The target is a nuclear transport factor 2 family protein from Bacteroidota, possibly one domain of it. Its site is mostly helices and loops, offering both charged and nonpolar side chains. The binder is a nanobody of 124 residues.

Target sequence: MRNLILFICGFFGMLATQAQSQPTEQAIMEPVVRLFTGMNKGDSAMVHSAFANEITMATVTRDKAGNVVVRRENSLAGFLKAIATPRPEPLSEPIWNTKIEVDGNFAQVWTDYAFYVGKKFSHCGVDAFQLVNTGSGWKIIHLADTRRTTDCNVPTSVSDQFK

Starting nanobody: EVQLVESGGGVVQPGGSLRLSCAASGFTFSRYAMYWYRQAAGIERELIASITTSGATDYVDSVKGRFTISRDNSENTMYLQMNSLRAEDTGLYYCAALLKRISGGVILPGKLYWGQGTLVTVSS

Predicted starting complex, target first:
């Protein structure tokens, strides 16, 4: 009731509340889309522009024995070098089931992904982003991912793009 | 049809200034991140500046402090103010728009649309 009174300006409160949050979520996703586009194009400067100056990354996988393995990085250098290396086929990372949480100048993005080299499926998992807005726009400060080759549940609308 | 048309290039002496413009049509300009790239002879295009839909800017180190990207959503135009120009700034300057690709709840890598470029020559 109180929220409906606050948002009676041609729309009921739910619509007004959603409209207020939608531009923020679009802004948060800009660096995420920029990252995947830069990876797809081999554009390491575009990839770099999605990140803050100081960052961390983690990849969580399983080894052949089934043990959980965590690889940590505190620099983009290796990642950017890999993106800048010429390839015969583009890298593509479609995402779906994307969830966004925001608290002021801090945000988290949790999303399912699949990774393709050209048309060939490589792996899937979850990407987990933490982002900050320091007044010059949203930038990624942490990126964690999981990797697996089974139980991917890749939507047909995704896999059809890579046939 | 998406169109991007650059203008404002020319010949200038080292230390000089130029202002480039990119006129956009065929899409809702305010909803897209915009970019300036440059291409010197014999090398690949390189990103030099970007501006988000909210107006947040980013620059590569080689142009930081000398170049300023801006946008005017009411005129569907992006600008690049180039100051303290150097010989290594010589090249073709392209604007680009990042078009999001979203279908059925899936976000794909975006698509870049390009202008045809405007030539900047910095010579003594």
């Amino acid at each position: 009731m109180r929220n409906l009174i606050l948002f009676i300006c041609g729309f009921f409160g739910m619509l007004a509340t959603q409209a207020q949050s939608q531009p923020t979520e679009q802004a948060i996703m800009e660096p995420v889309v920029r990252l995947f586009t830069g990876m797809n194009k081999g554009d390491s400067a575009m990839v770099h522009s999605a990140f803050a100056n100081e960052i961390t990354m983690a990849t969580v996988t399983r080894d052949k024995a089934g043990n959980v393995v965590v690889r940590r990085e505190n620099s983009l250098a290796g990642f950017l070098k890999a993106i800048a290396t010429p390839r015969p086929e583009p890298l593509s990372e479609p995402i779906w089931n994307t969830k966004i949480e925001v608290d002021g100048n801090f945000a988290q993005v949790w999303t399912d992904y699949a990774f393709y080299v050209g048309k060939k499926f490589s792996h899937c998992g979850v990407d987990a982003f933490q982002l900050v807005n320091t007044g010059s726009g949203w930038k990624i400060i942490h990126l964690a991912d999981t990797r697996r080759t089974t139980d991917c549940n890749v939507p047909t609308s995704v896999s059809d793009q890579f046939k | 049809e998406v169109q991007l048309v650059e203008s404002g290039g020319g010949v200038v002496q080292p230390g000089g200034s130029l202002r480039l413009s990119c006129a956009a049509s065929g899409f809702t300009f305010s909803r897209y991140a915009m970019y300036w790239y440059r291409q010197a002879a014999g090398i690949e295009r390189e990103l030099i500046a970007s501006i988000t839909t909210s107006g947040a800017t980013d620059y590569v180190d080689s142009v930081k402090g000398r170049f300023t990207i801006s946008r005017d959503n009411s005129e569907n135009t992006m600008y690049l103010q180039m100051n303290s120009l150097r010989a290594e700034d010589t090249g073709l300057y392209y604007c680009a728009a990042l078009l999001k690709r979203i279908s059925g709840g899936v976000i794909l890598p975006g698509k870049l649309y390009w202008g045809q470029g405007t030539l900047v020559t910095v010579s003594s």

At the start, the nanobody's CDR1, CDR2 and framework make polar contacts with target E30, R34, D43 and K139. Its CDR3 loop reaches from the target's T37 helix across the I95 loop to the helix carrying V158 and Q161.

All structures and binding changes here are computed, not measured. Each step edits the best design so far, called the parent.

## Step 1: Y35L+P109G

The Y35L+P109G variant underperforms the parent in predicted binding. In CDR1, leucine cannot make tyrosine's hydrogen bond to target R34 and only grazes M46, though binder S50 picks up R34. In CDR3, glycine gives up proline's packing against target N40 and S92. Either loss could be responsible.

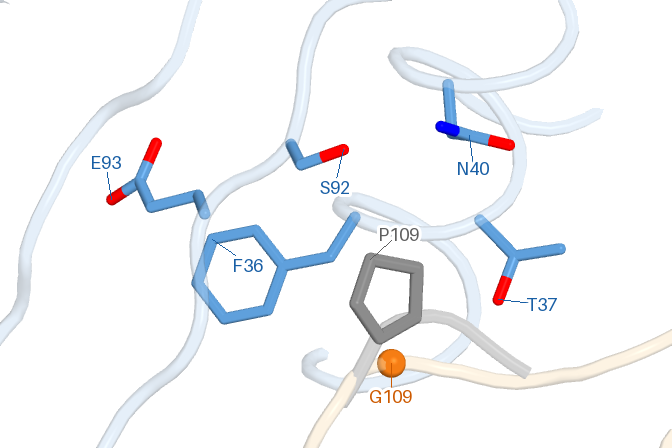
P109G near target T37, N40 and S92, with the old side chain gray, the new one orange and the target's residues blue. Only one of the repeated predictions is pictured each time, with dashes for its possible hydrogen bonds; the description keeps to bonds found in a majority of the models.

## Step 2: L98F

Modelled with the target, L98F is seemingly a much weaker binder. This CDR3 position keeps target T37 and adds M46, while binder L108 gains target P94. The contacts do not explain the drop, though the rigid ring may fit poorly.

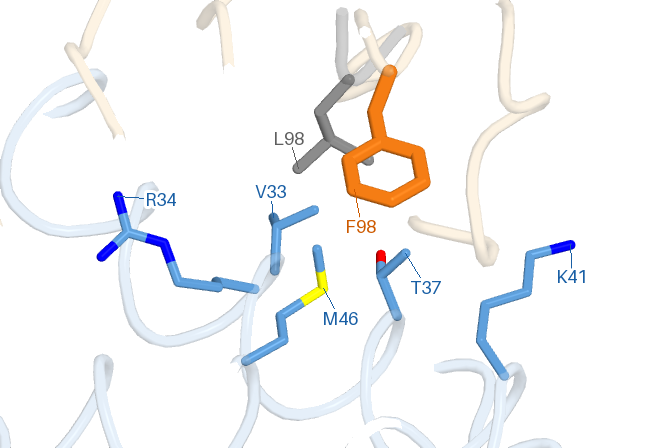
L98F among target V33, R34, T37 and M46.

## Step 3: R31S+K100Q

For R31S+K100Q, the predicted verdict is a loss. S31 in CDR1 gains a backbone hydrogen bond to target Q26, and Q100 in CDR3 rests against target V33. However, binder T53 loses its hydrogen bonds and packing with target E30, which may outweigh both gains.

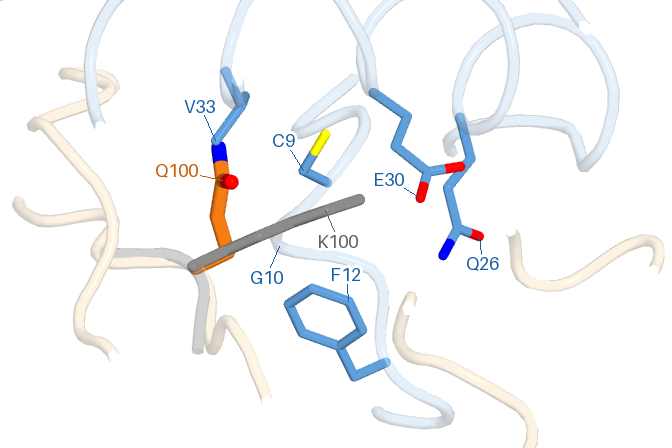
K100Q with target Q26, E30 and V33.

## Step 4: V106I+I107L

Here V106I+I107L is evaluated, and the result is expected to bind more loosely than the parent. Both CDR3 positions keep their partners, with I106 adding target W96 and P155 and L107 adding V33. Elsewhere, binder Y35 loses its hydrogen bond to target R34, a cost the extra packing may not repay.

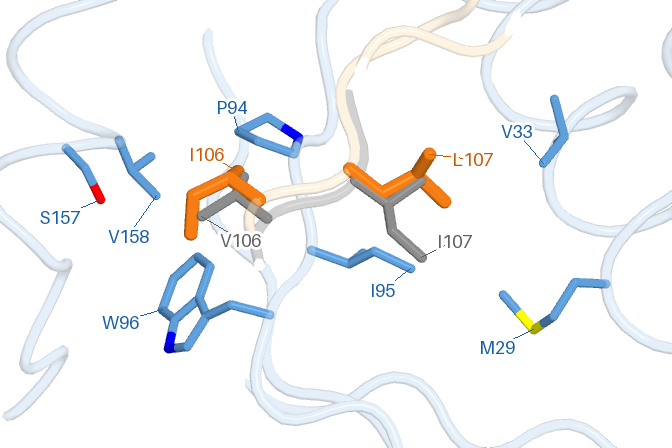
V106I+I107L beside target V33, I95, W96 and V158.

## Step 5: L98Q

Applied to this binder, L98Q is predicted to be severely detrimental. Leucine lies against target T37, whereas the glutamine variant cannot be placed reliably on the target. A plausible reason is that a buried amide sheds water without finding hydrogen-bond partners.

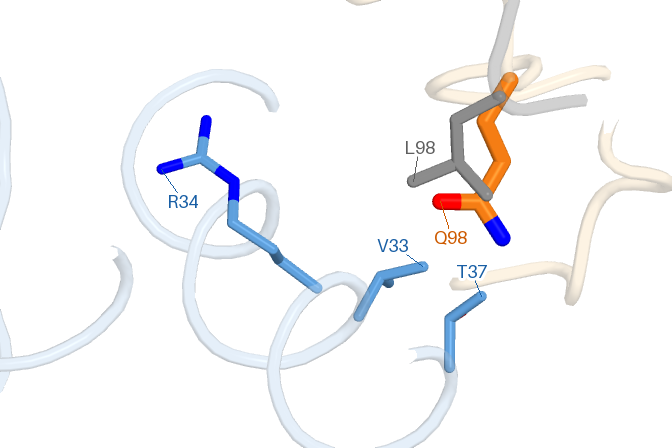
L98Q laid onto the parent's pose, near target V33, R34 and T37.

## Step 6: G105F

G105F seems to diminish predicted affinity sharply. This CDR3 glycine only brushes target I95, W96 and N97, and the variant yields no trustworthy complex. So little contact cannot explain the loss; perhaps the loop needs the backbone angles that glycine allows.

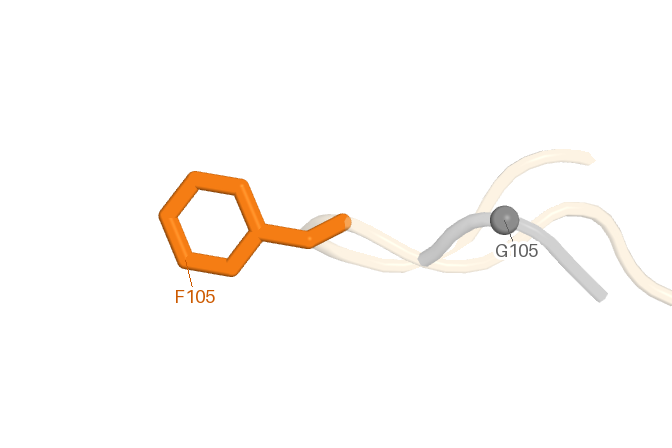
G105F laid onto the parent's pose, with no target residue close enough to draw.

## Step 7: T53V+P109T

In computed binding, T53V+P109T falls far short of the parent. In CDR2, valine matches threonine's shape but lacks its hydroxyl, and the hold on target E30 disappears. T109 keeps target N40 but trades S92 for T37. Binder V106 gains target P155, while binder Y35 loses its bond to target R34. The lost polar contacts are likely culprits, but neither edit is isolated.

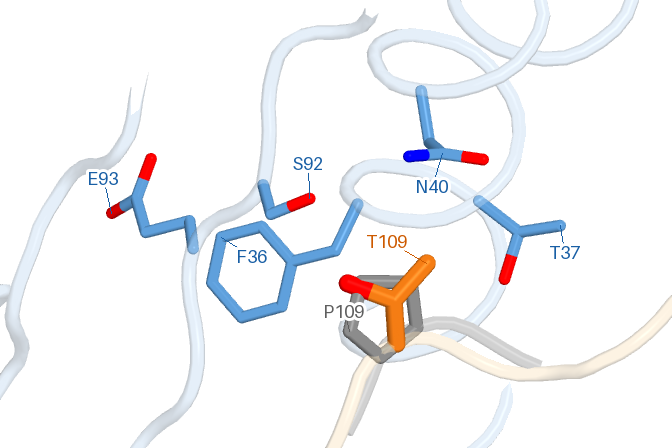
P109T beside target T37, N40 and S92.

## Step 8: S103K

The S103K variant, modelled in complex, appears to be a stronger binder and becomes the parent. This CDR3 serine has no lasting contact, and lysine only skims target S157 and Q161. Binder L112 gains target T37, while binder Y35 leaves target M46 and binder T53 loses part of its hold on target E30. These shifts do not clearly explain the gain.

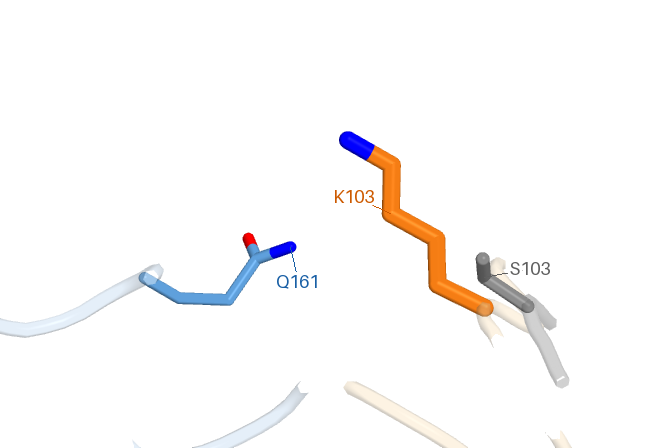
S103K near target Q161.

## Step 9: Y35R+G110R

For Y35R+G110R, the computed verdict is a heavy loss. In the parent, Y35 hydrogen-bonds to and lies against target R34, and G110 makes a backbone hydrogen bond to target T37. The variant has no dependable placement. Arginine at 35 may repel target R34, and at 110 it may crowd a close backbone approach.

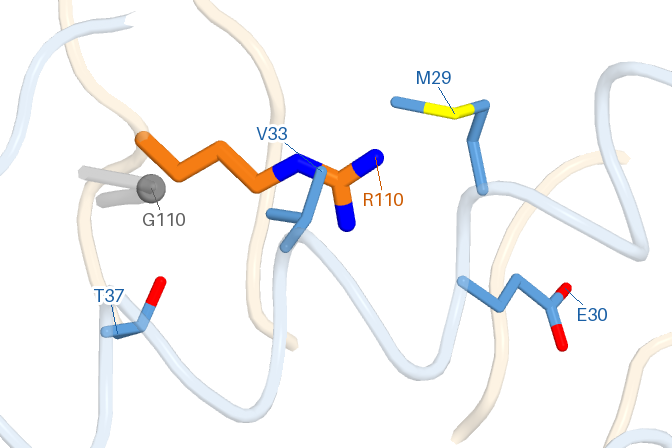
G110R laid onto the parent's pose, near target E30, V33 and T37.

## Step 10: K100A+L108Y

Under evaluation is K100A+L108Y, which gives a tighter predicted binder than the parent. Alanine gives up lysine's packing against target V33. Tyrosine keeps target Q161 and also reaches P94, a sensible pairing because aromatic rings often stack against proline. Both edits carry forward, though this step alone cannot divide the credit.

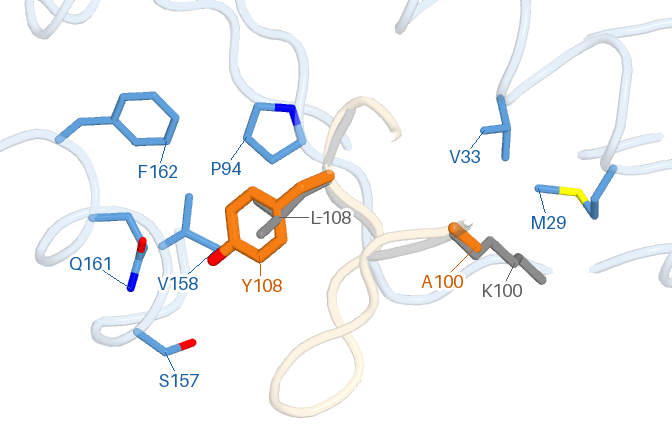
K100A+L108Y with target V33, P94 and Q161.

## Step 11: A33S+S54E

A33S+S54E is predicted to be neutral for binding, so the parent stays. In CDR1, serine turns a faint contact with target E30 into packing and a hydrogen bond, and binder Y35 bonds to that glutamate too. Position 54 in CDR2, previously unengaged, merely grazes target A27 and N133. The new bonds may only replace those made with water.

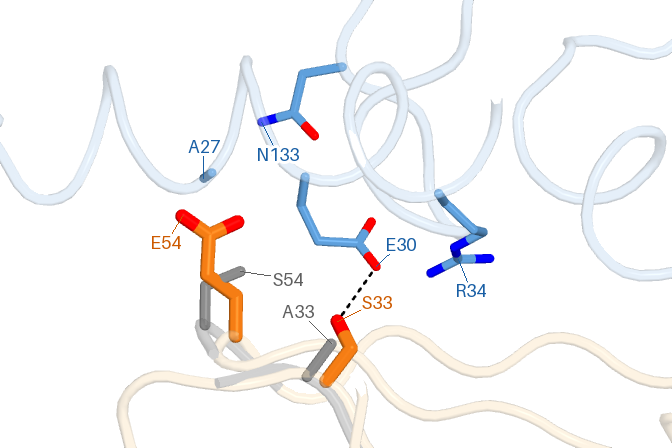
A33S+S54E near target A27, E30 and N133.

## Step 12: Y108L

Y108L seems to reduce modelled affinity. Leucine retains target Q161 but loses P94. This reversal isolates one edit from step 10, so the tyrosine earns credit of its own, probably through its contact with that proline. Y108 stays.

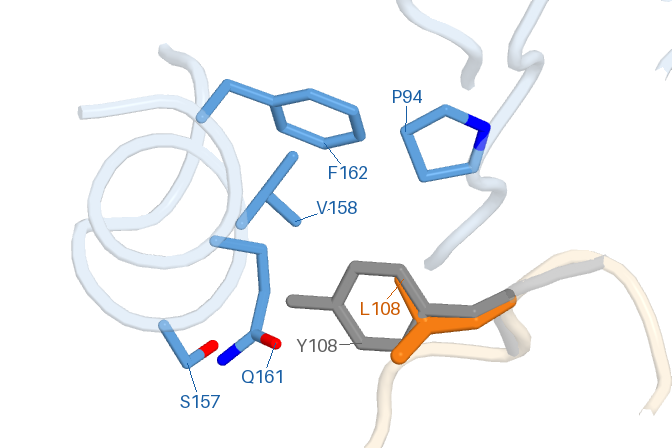
Y108L beside target P94, V158 and Q161.

## Step 13: Y35Q+Y108V

The Y35Q+Y108V variant greatly underperforms the parent in predicted binding. It replaces the tyrosine on target R34 and the one spanning target P94 and Q161, and no reliable complex emerges. Losing both rings plausibly weakens separate patches at once.

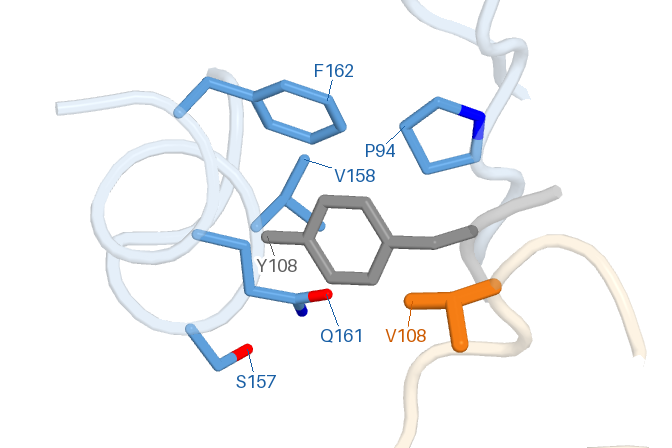
Y108V with target P94, V158 and Q161.

## Step 14: Y32H+T52S

Modelled on the target, Y32H+T52S is seemingly no different as a binder and is not kept. Position 32 in CDR1 loses a glancing contact with target E30, while 52 in CDR2 retains one. Binder Y35 regains target M46. Both edited positions look peripheral, which would explain their tolerance.

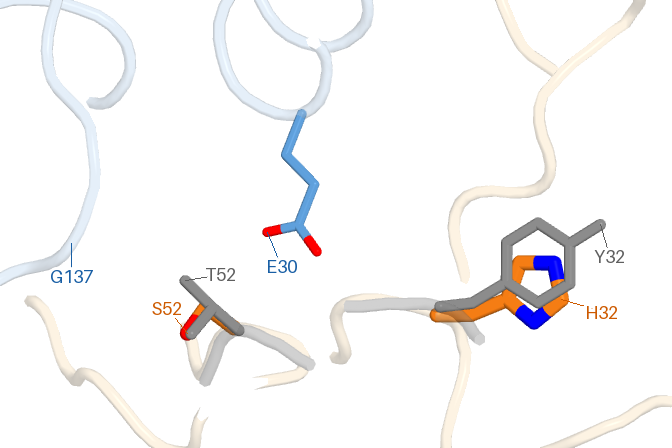
Y32H+T52S near target E30 and G137.

## Step 15: A56S+L98V

For A56S+L98V, the predicted verdict is neutral, and the parent stands. Position 56 in CDR2 still meets target S136. Valine keeps target T37 and exchanges V33 and R34 for M46. Binder Y35 gains a hydrogen bond to target E30, and binder L112 loses target T37. Unlike phenylalanine or glutamine, valine preserves the aliphatic character of 98, which may be why it is tolerated.

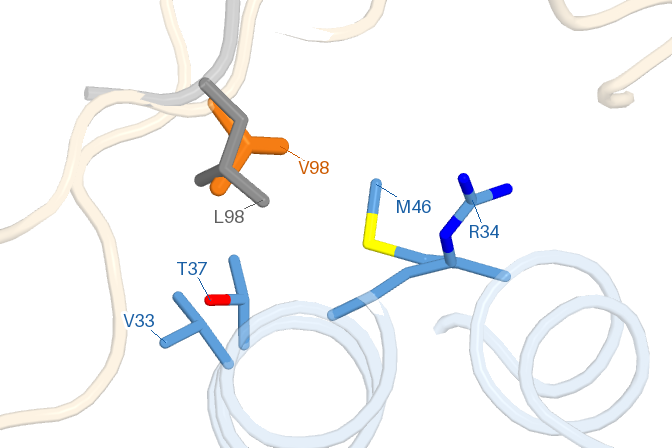
L98V among target V33, R34, T37 and M46.

## Step 16: K103L

When K103L is evaluated, it is expected to bind about as tightly as the parent. Either side chain just brushes target Q161, and binder Y35 gains a hydrogen bond to target E30. The gain in step 8 therefore seems not to require a positive charge. K103 is retained.

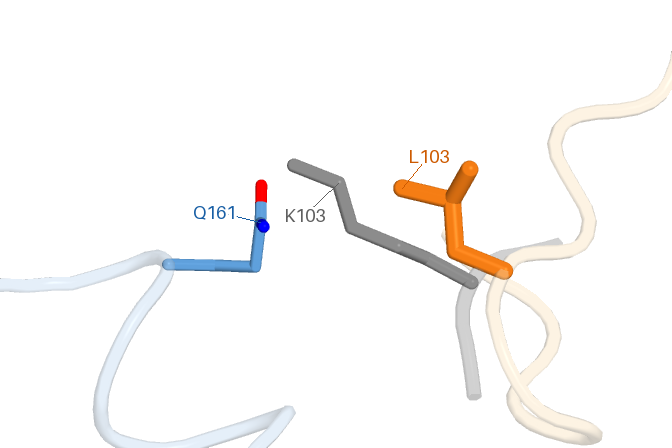
K103L near target Q161.

## Step 17: Y32A+L112V

Applied to the parent, Y32A+L112V is predicted to benefit binding, and both edits are kept. Alanine drops a marginal contact with target E30, and position 112 in CDR3 moves from target T37 and M46 to K41. Binder Y35 and L98 now meet target M46, while binder A56 leaves target S136. The smaller side chains may let the interface settle around that methionine, but neither edit is tested alone.

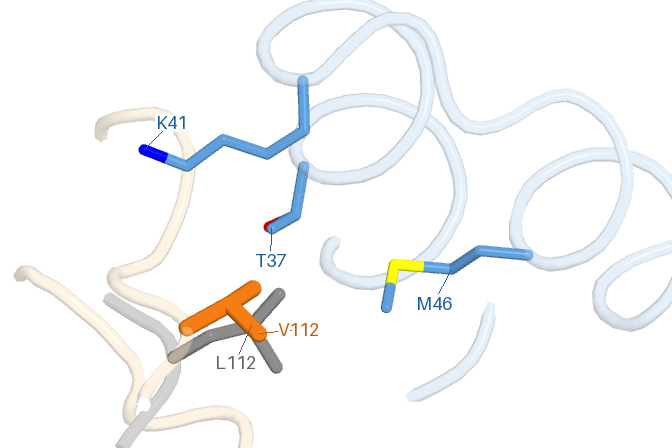
L112V beside target T37, K41 and M46.

## The resulting design

The best design carries Y32A+K100A+S103K+L108Y+L112V. It is predicted to bind far better than the start, and its interface is modelled with confidence.

Final sequence: EVQLVESGGGVVQPGGSLRLSCAASGFTFSRAAMYWYRQAAGIERELIASITTSGATDYVDSVKGRFTISRDNSENTMYLQMNSLRAEDTGLYYCAALLARIKGGVIYPGKVYWGQGTLVTVSS

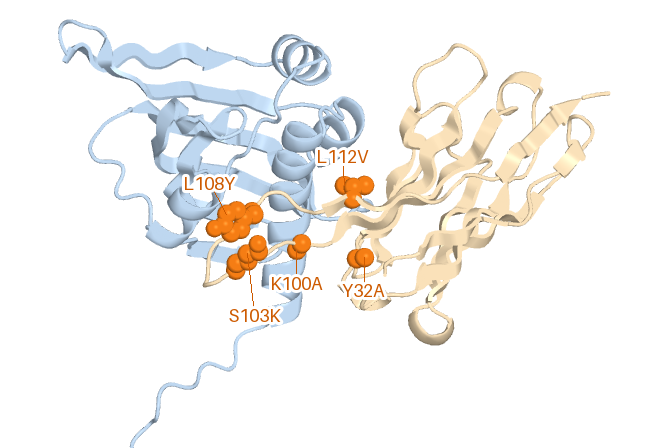
The whole final complex, with the target pale blue, the binder pale orange and the side chains that differ from the start as orange spheres.

On the polar side of the site, the predictions favor binder Y35 on target R34 and M46, and binder T53 hydrogen-bonded to target E30. Replacing either fares worse, though always alongside another edit. Binder Y37 bonds to target D43 and binder D58 forms a salt bridge with target K139, but neither is tested.

In CDR3, they favor a modest aliphatic residue at 98 against target T37, and tyrosine at 108 across target P94 and Q161. Paired edits support keeping V106 on target V158, I107 backbone-bonded to target I95, P109 on target N40 and S92, and G110 close to target T37. Small side chains at 32 and 112 are favored together, and lysine or leucine serves at 103.

The predictions disfavor phenylalanine or glutamine at 98, bulk in place of G105, and extra packing that comes at the cost of the hydrogen bonds to target E30 and R34.